# Editing a nanobody against a DUF1033 family protein

The site on this DUF1033 family protein from Bacillales posed a mixed chemical problem. Aromatic and aliphatic side chains lay among acidic ones, so a binder had to cover greasy surface while leaving nearby carboxylates with water or a polar partner.

Target sequence: MYEIIYMRADYEPWWQFEGWEEHIQERKVFDCEKSAEAGLSELISRFRQECEHEAEKDGKFWAFWNVKEVCYCEDCAEDLQLFHGLIVMKDGKPHPFSKK

Starting nanobody: QVQLQESGGGLVQPGGSLRLSCAASGFISSITKMYWVRQAPGEGREWVSVIRVKTGATYYADSVKGRFTIARDNVKNTLYLLMDSLKSDDTAVYYCAAFVRNRSLGEALYHWGQGTQVTVSS

Predicted complex (target, then binder):
């Protein structure tokens, strides 16, 4: 079972800090790898149009951000960078698509 | 701008220890997070550890948790990575990185050091 996770946090999605699930905004579930790849490609294309910056890790994590988008950290007493994160999940774990 | 310079890499036997340093200079008040990131030959980058500058909160990749410690000296503006119980799999170039936000310049990007080689070999 494949899922694509969209999350919003003040950190990149590959850290998966304790409680990271609280930052999930959407889950998209797919029956097969091919449909999940298409879904991911669509989301990446959208964030590339909307965001100034991106980073990718291991074919399973993407981060997108804009300078103007922040989230306030009360413990820090400052605005932190907001990251739009995408995670490819297989059977509940971050996992890249099959290589060809 | 922000400049980062790593040091402290070297050759060590399995089970050994090393301390890496990263001196930060320039507009260091714009730094919000600092990282250690490593890259072994033929591998992608692995984000090893991060520290939040304002709070001191730290996080580690599972591959190094319990063995590595990230710390920052706010007076010297120096980031450290204390590496214990080193394994051959820890062999890599280790980079210091900083996430810099400067609203006046419209900047929200990583700044990278040049890297320091760590080799763990029996």

All structures and binding changes here were computational predictions, not experimental observations. Residues were numbered sequentially along each chain, without an antibody scheme. Each variant was made from, and compared with, the best design up to that point, called the working design.

## R101L

What R101L did to predicted binding was strengthen it. In the binder's CDR3, R101 had hydrogen-bonded to target Q81 and the backbone of target V67, and had also rested against Q81. Leucine gave up both bonds and packed against target L80 and Q81, while binder R103 gained contact with target V70. A compact nonpolar side chain probably suited this patch, being cheaper to remove from water than arginine. This variant became the working design.

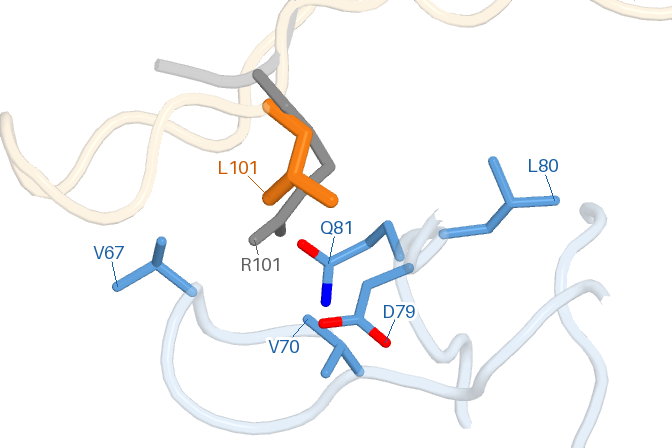
R101L near target V67, V70, D79, L80 and Q81, with the old side chain gray, the new one orange and target residues blue. Only one of the repeated predictions is pictured each time, with dashes for its possible hydrogen bonds; the text follows the consensus of the predictions, so the two can differ.

## Y59W

Y59W rendered the binder far less potent in modelled binding. The CDR2 tyrosine had lain against target F17, whereas tryptophan met target W15. Binder R52 and A57 picked up F17, but CDR1 lost contacts with target D10, E12 and L80. The larger ring may have shifted the binder at CDR1's expense. The edit was dropped.

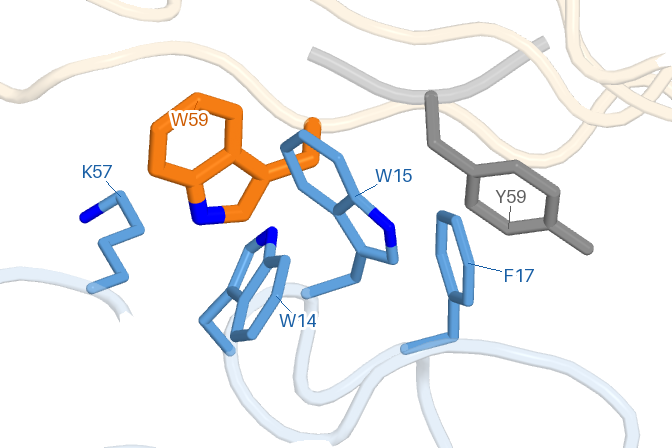
Y59W beside target W14, W15, F17 and K57.

## R52G+E107D

The binder with R52G+E107D roughly matched the working design in predicted affinity. Glycine removed a CDR2 salt bridge to target D10, and binder K33 lost its bridge to target E12. In CDR3, either acid at position 107 only grazed target V67. The bridges seemed to add little net benefit here, although compensation between the edits remained possible. Neither edit was kept.

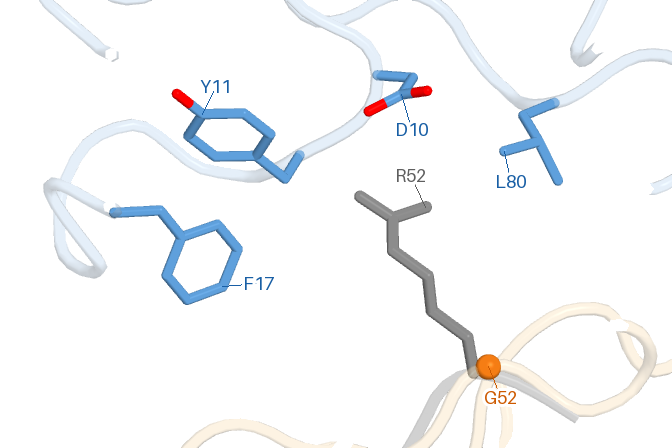
R52G with target D10, Y11, F17 and L80.

## L109F

Put simply, L109F was predicted to make the binder stick far less tightly. Leucine in CDR3 had leaned on target H53, but phenylalanine found no lasting contact. Both are hydrophobic, so shape was the likelier problem: a rigid ring may not have fitted where a branched chain did. Leucine stayed.

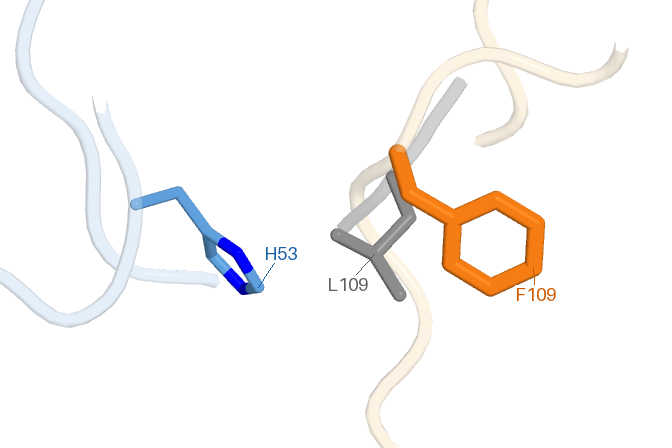
L109F next to target H53.

## R103G

The computed effect of R103G was to weaken binding. This CDR3 arginine had covered target V70 and formed a salt bridge with target D79, while glycine merely brushed target V67. Arginine's hydrocarbon stem and charged tip probably both helped, and glycine may also have loosened the loop. The edit was set aside.

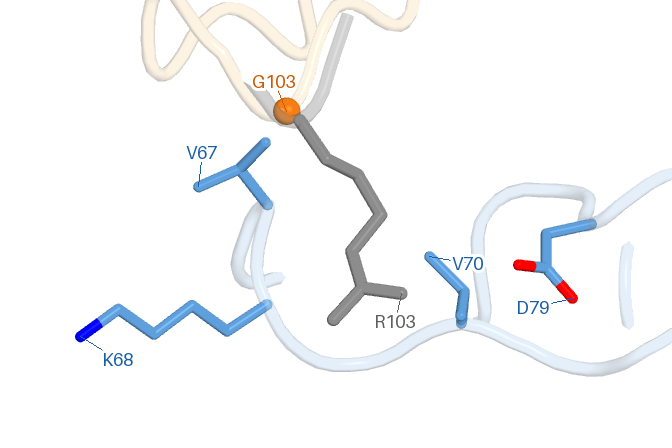
R103G among target V67, K68, V70 and D79.

## L109I+Y110T

L109I+Y110T left the binder with far lower predicted affinity. In CDR3, L109 had touched target H53, and Y110 had hydrogen-bonded to target E12 while packing against E12 and W65. The variant could not be placed reliably, so its contacts were unknown. Threonine retains a hydroxyl but lacks tyrosine's reach and ring, a plausible cost that could not be separated from the leucine change. Both edits were discarded.

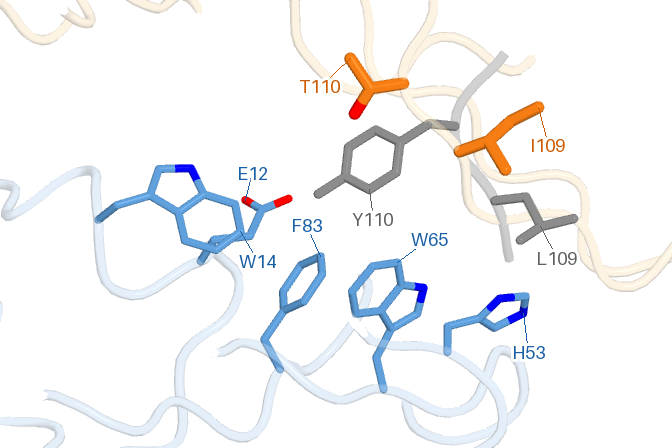
L109I+Y110T with target E12, W14, H53, W65 and F83.

## T32G+F99M

The binder with T32G+F99M fell far short of the working design in modelled binding. T32 in CDR1 had contacted target L80, and F99 in CDR3 had nestled against target W65, Q81 and F83. No dependable binding arrangement emerged. Flexible methionine may have replaced a flat ring poorly among aromatic neighbours, though losing threonine could also have mattered. The pair was not retained.

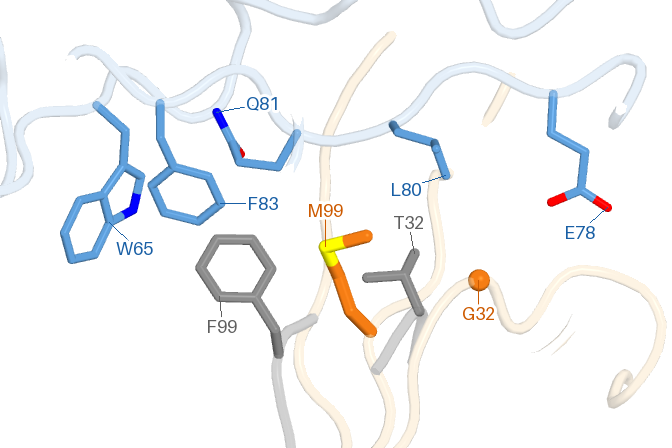
T32G+F99M near target W65, E78, L80, Q81 and F83.

## Y35S

In short, Y35S made the binder's predicted grip much looser. The CDR1 tyrosine had hydrogen-bonded to target E12 and pressed against E12 and W15. Serine held neither, presumably because its hydroxyl could not reach. New contacts formed elsewhere with target Y11, W15 and F17, but binder T32, K33 and W47 lost interactions with target L80, D10 and W14, respectively. Tyrosine was kept.

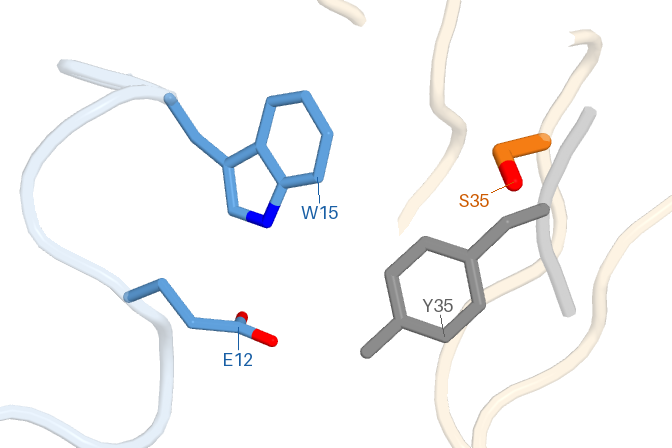
Y35S beside target E12 and W15.

## R52G+L101G

What R52G+L101G did to computed binding was weaken it greatly. The edits removed the side chains that had paired with target D10 and covered target L80 and Q81, and the resulting complex was too uncertain to interpret. Because R52G had been tolerated alongside E107D, suspicion fell on losing the CDR3 leucine, though L101G was not tested alone. The working design stood.

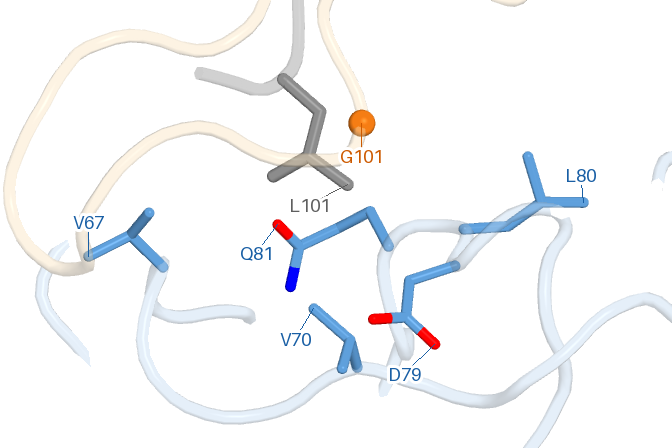
L101G, with the variant laid onto the earlier design's pose, near target V67, V70, D79, L80 and Q81.

## F99Y

F99Y rendered the nanobody a far weaker binder in the prediction. Only a hydroxyl was added to the ring that had sat against target W65, Q81 and F83, yet no trustworthy pose remained to explain the loss. The spot may have lacked either room or a hydrogen-bond partner for that group. Phenylalanine stayed.

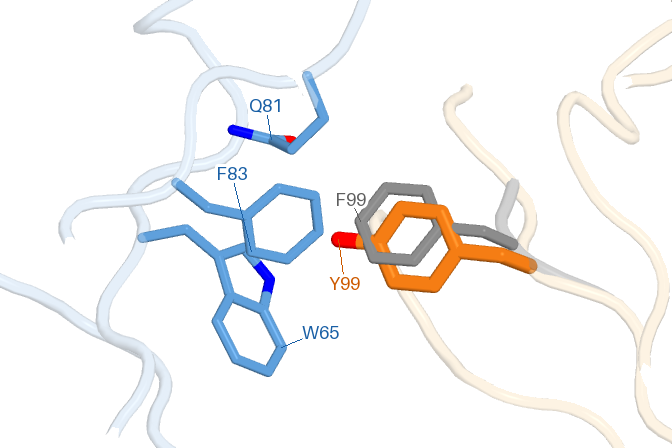
F99Y with target W65, Q81 and F83.

## Y59N+F99D

The binder with Y59N+F99D was predicted to underperform the working design by a wide margin. Asparagine in CDR2 kept contact with target F17 and added hydrogen bonds to the backbone of target W15 and Q16. Aspartate in CDR3, however, replaced aromatic packing with a negative charge near target E12, and binder A108 lost its backbone bond to target W65. Repulsion and lost packing probably outweighed the new bonds. Neither edit went forward.

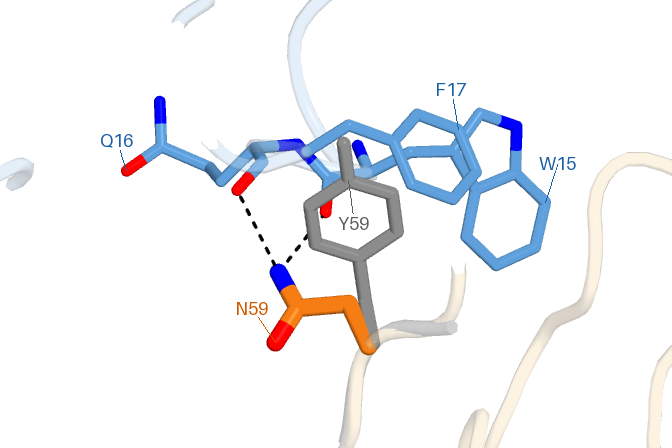
Y59N, with the old binder laid onto the new pose, beside target W15, Q16 and F17.

## T55F+F99K

Put simply, T55F+F99K made the modelled binder hold on far less tightly. T55 in CDR2 had rested on target D75 and C76, and binder F99 on target W65, Q81 and F83. The new contacts could not be assigned with confidence. Burying lysine's charge in place of the ring was a likely penalty, but added bulk at position 55 could have contributed. Both edits were dropped.

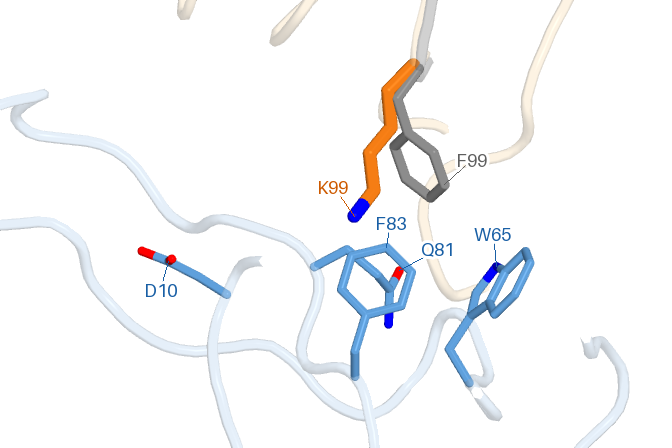
F99K, with the variant laid onto the earlier design's pose, near target D10, W65, Q81 and F83.

## A57S+Y59R

The predicted effect of A57S+Y59R was to strengthen binding. In CDR2, A57 had made no stable contact, whereas serine touched target F17. Arginine preserved tyrosine's contact with F17, added packing against target W15, and hydrogen-bonded to the backbone of target W15 and Q16. Its slender, flexible chain plausibly let it lie along the rings while offering donors to backbone carbonyls.

Elsewhere, binder R52 gained target F17, binder K33 traded its salt bridge with target E12 for contact with target Y11, and binder T55 lost target C76. Neither edit was isolated, so the credit belonged to the pair. This variant, which still carried R101L, became the working design.

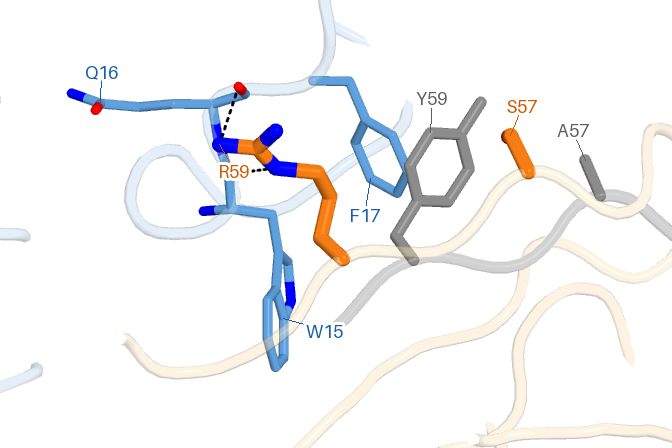
A57S+Y59R with target W15, Q16 and F17.

## T32S+R52I

T32S+R52I rendered the binder far less potent in computed binding. Serine in CDR1 lost threonine's contact with target L80. Isoleucine in CDR2 only skimmed L80, whereas arginine had paired with target D10 and lain against target F17. Binder K33, T55 and L101 also lost packing, suggesting a disturbance that spread across all three loops. The pair was rejected.

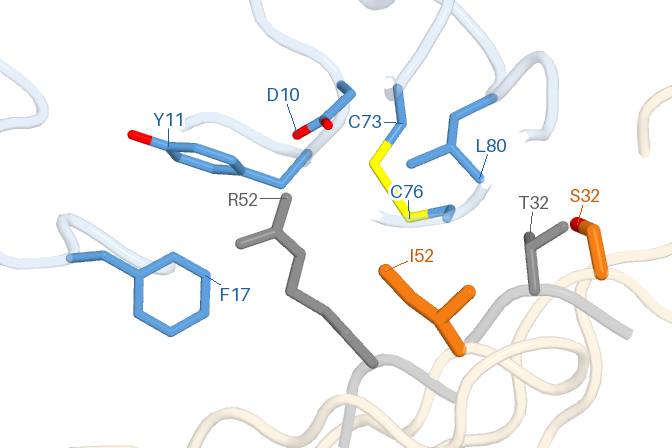
T32S+R52I among target D10, Y11, F17, C73, C76 and L80.

## A108T+Y110G

The binder with A108T+Y110G trailed far behind the working design in predicted affinity. In CDR3, A108 had touched target V67 and made a backbone hydrogen bond to target W65, while Y110 had engaged target E12 and W65. The variant's placement was unresolved. Glycine removed both ring and hydroxyl, and branched threonine may have crowded the backbone bond, so either could have been responsible. Neither was adopted.

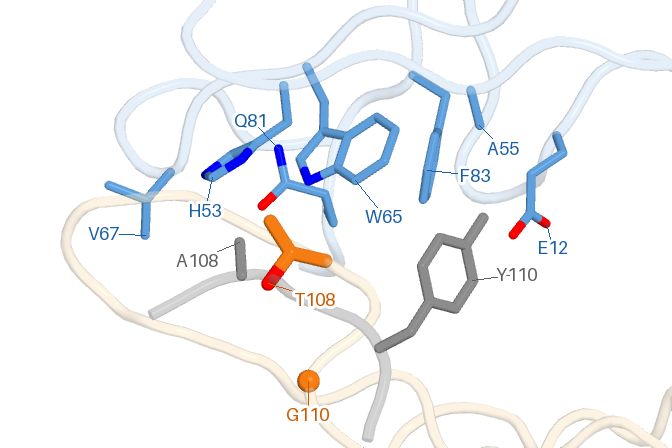
A108T+Y110G, with the variant laid onto the earlier design's pose, near target residues including E12, W65 and V67.

## F99Y+G106R

In short, F99Y+G106R was expected to make the binder stick much less tightly. Within CDR3, G106 had scarcely met target V67, while F99 had held target W65, Q81 and F83. No reliable complex was obtained. F99Y alone had already been very costly and could have accounted for this result, leaving the effect of G106R unknown. The working design was unchanged.

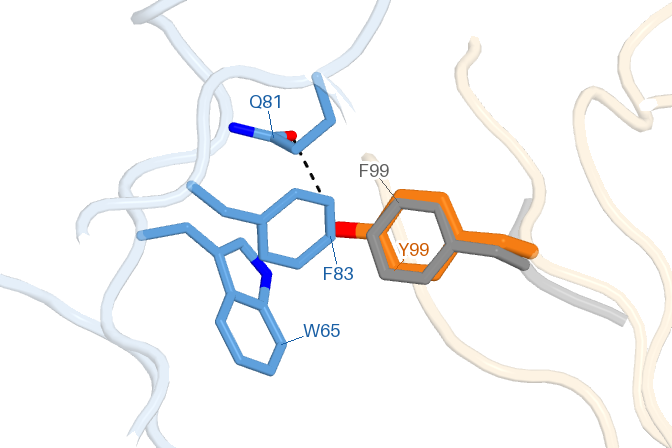
F99Y beside target W65, Q81 and F83.

## R52S+S57I

What R52S+S57I did to modelled binding was weaken it sharply. Neither new CDR2 residue kept a steady hold, so the bridge to target D10 and both residues' contacts with target F17 disappeared. Binder R59 lost its bond to the backbone of target W15, and binder K33 and T55 lost packing, although binder R103 gained a bridge to target D79. The pair probably unsettled CDR2 around F17, and it was not kept.

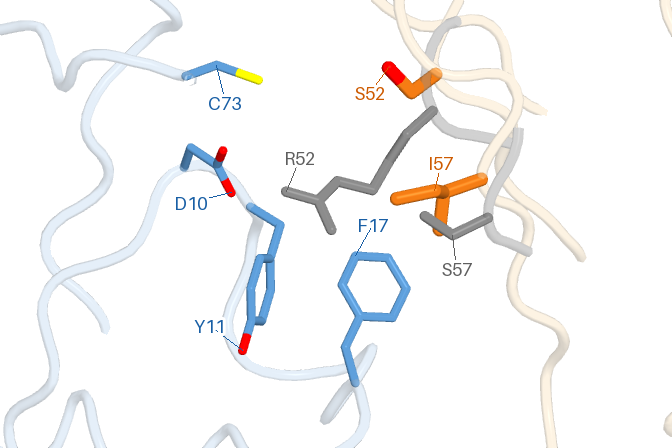
R52S+S57I with target D10, Y11, F17 and C73.

## A57S+Y59R+R101L

The best design overall carried A57S+Y59R+R101L. It was predicted to bind far better than the starting nanobody, with a confidently modelled interface.

Final sequence: QVQLQESGGGLVQPGGSLRLSCAASGFISSITKMYWVRQAPGEGREWVSVIRVKTGSTRYADSVKGRFTIARDNVKNTLYLLMDSLKSDDTAVYYCAAFVLNRSLGEALYHWGQGTQVTVSS

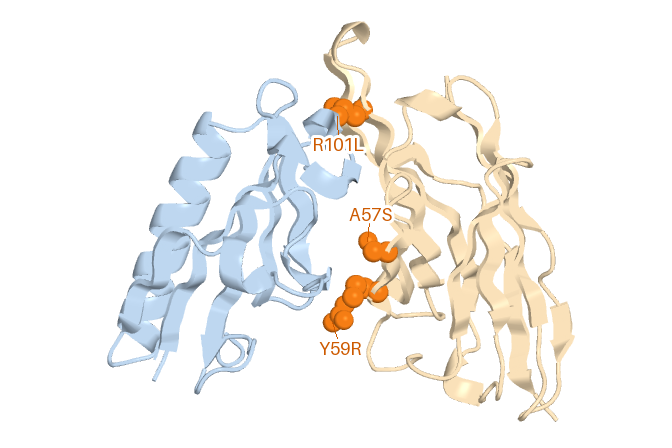
The whole final complex, with the target pale blue, the binder pale orange and the side chains from A57S+Y59R+R101L as orange spheres.

## What this target wanted from a binder

The predictions favored an aromatic core on the binder: phenylalanine at 99 against target W65, Q81 and F83, and tyrosines at 35 and 110 reaching target E12, though 110 was only edited in pairs. Around that core, they favored leucine at 101 against target L80 and Q81, leucine at 109 against target H53, and arginine at 103 by target V70. Binder W47 and V50 also covered target W15 but were never varied.

In CDR2, the favored combination was serine at 57 with arginine at 59, joining contact with target F17 to hydrogen bonds with the neighbouring backbone. Arginine at 52 was the safer choice: its removal was tolerated once, but every other pair that replaced it fared far worse.

The predictions argued against larger rings at binder positions 59 and 109, against shortening the side chains at 35, 101, 103 and 110, and against a hydroxyl or charge at 99. Despite the site's acidity, they favored close-fitting packing and well-placed hydrogen bonds over positive charge for its own sake.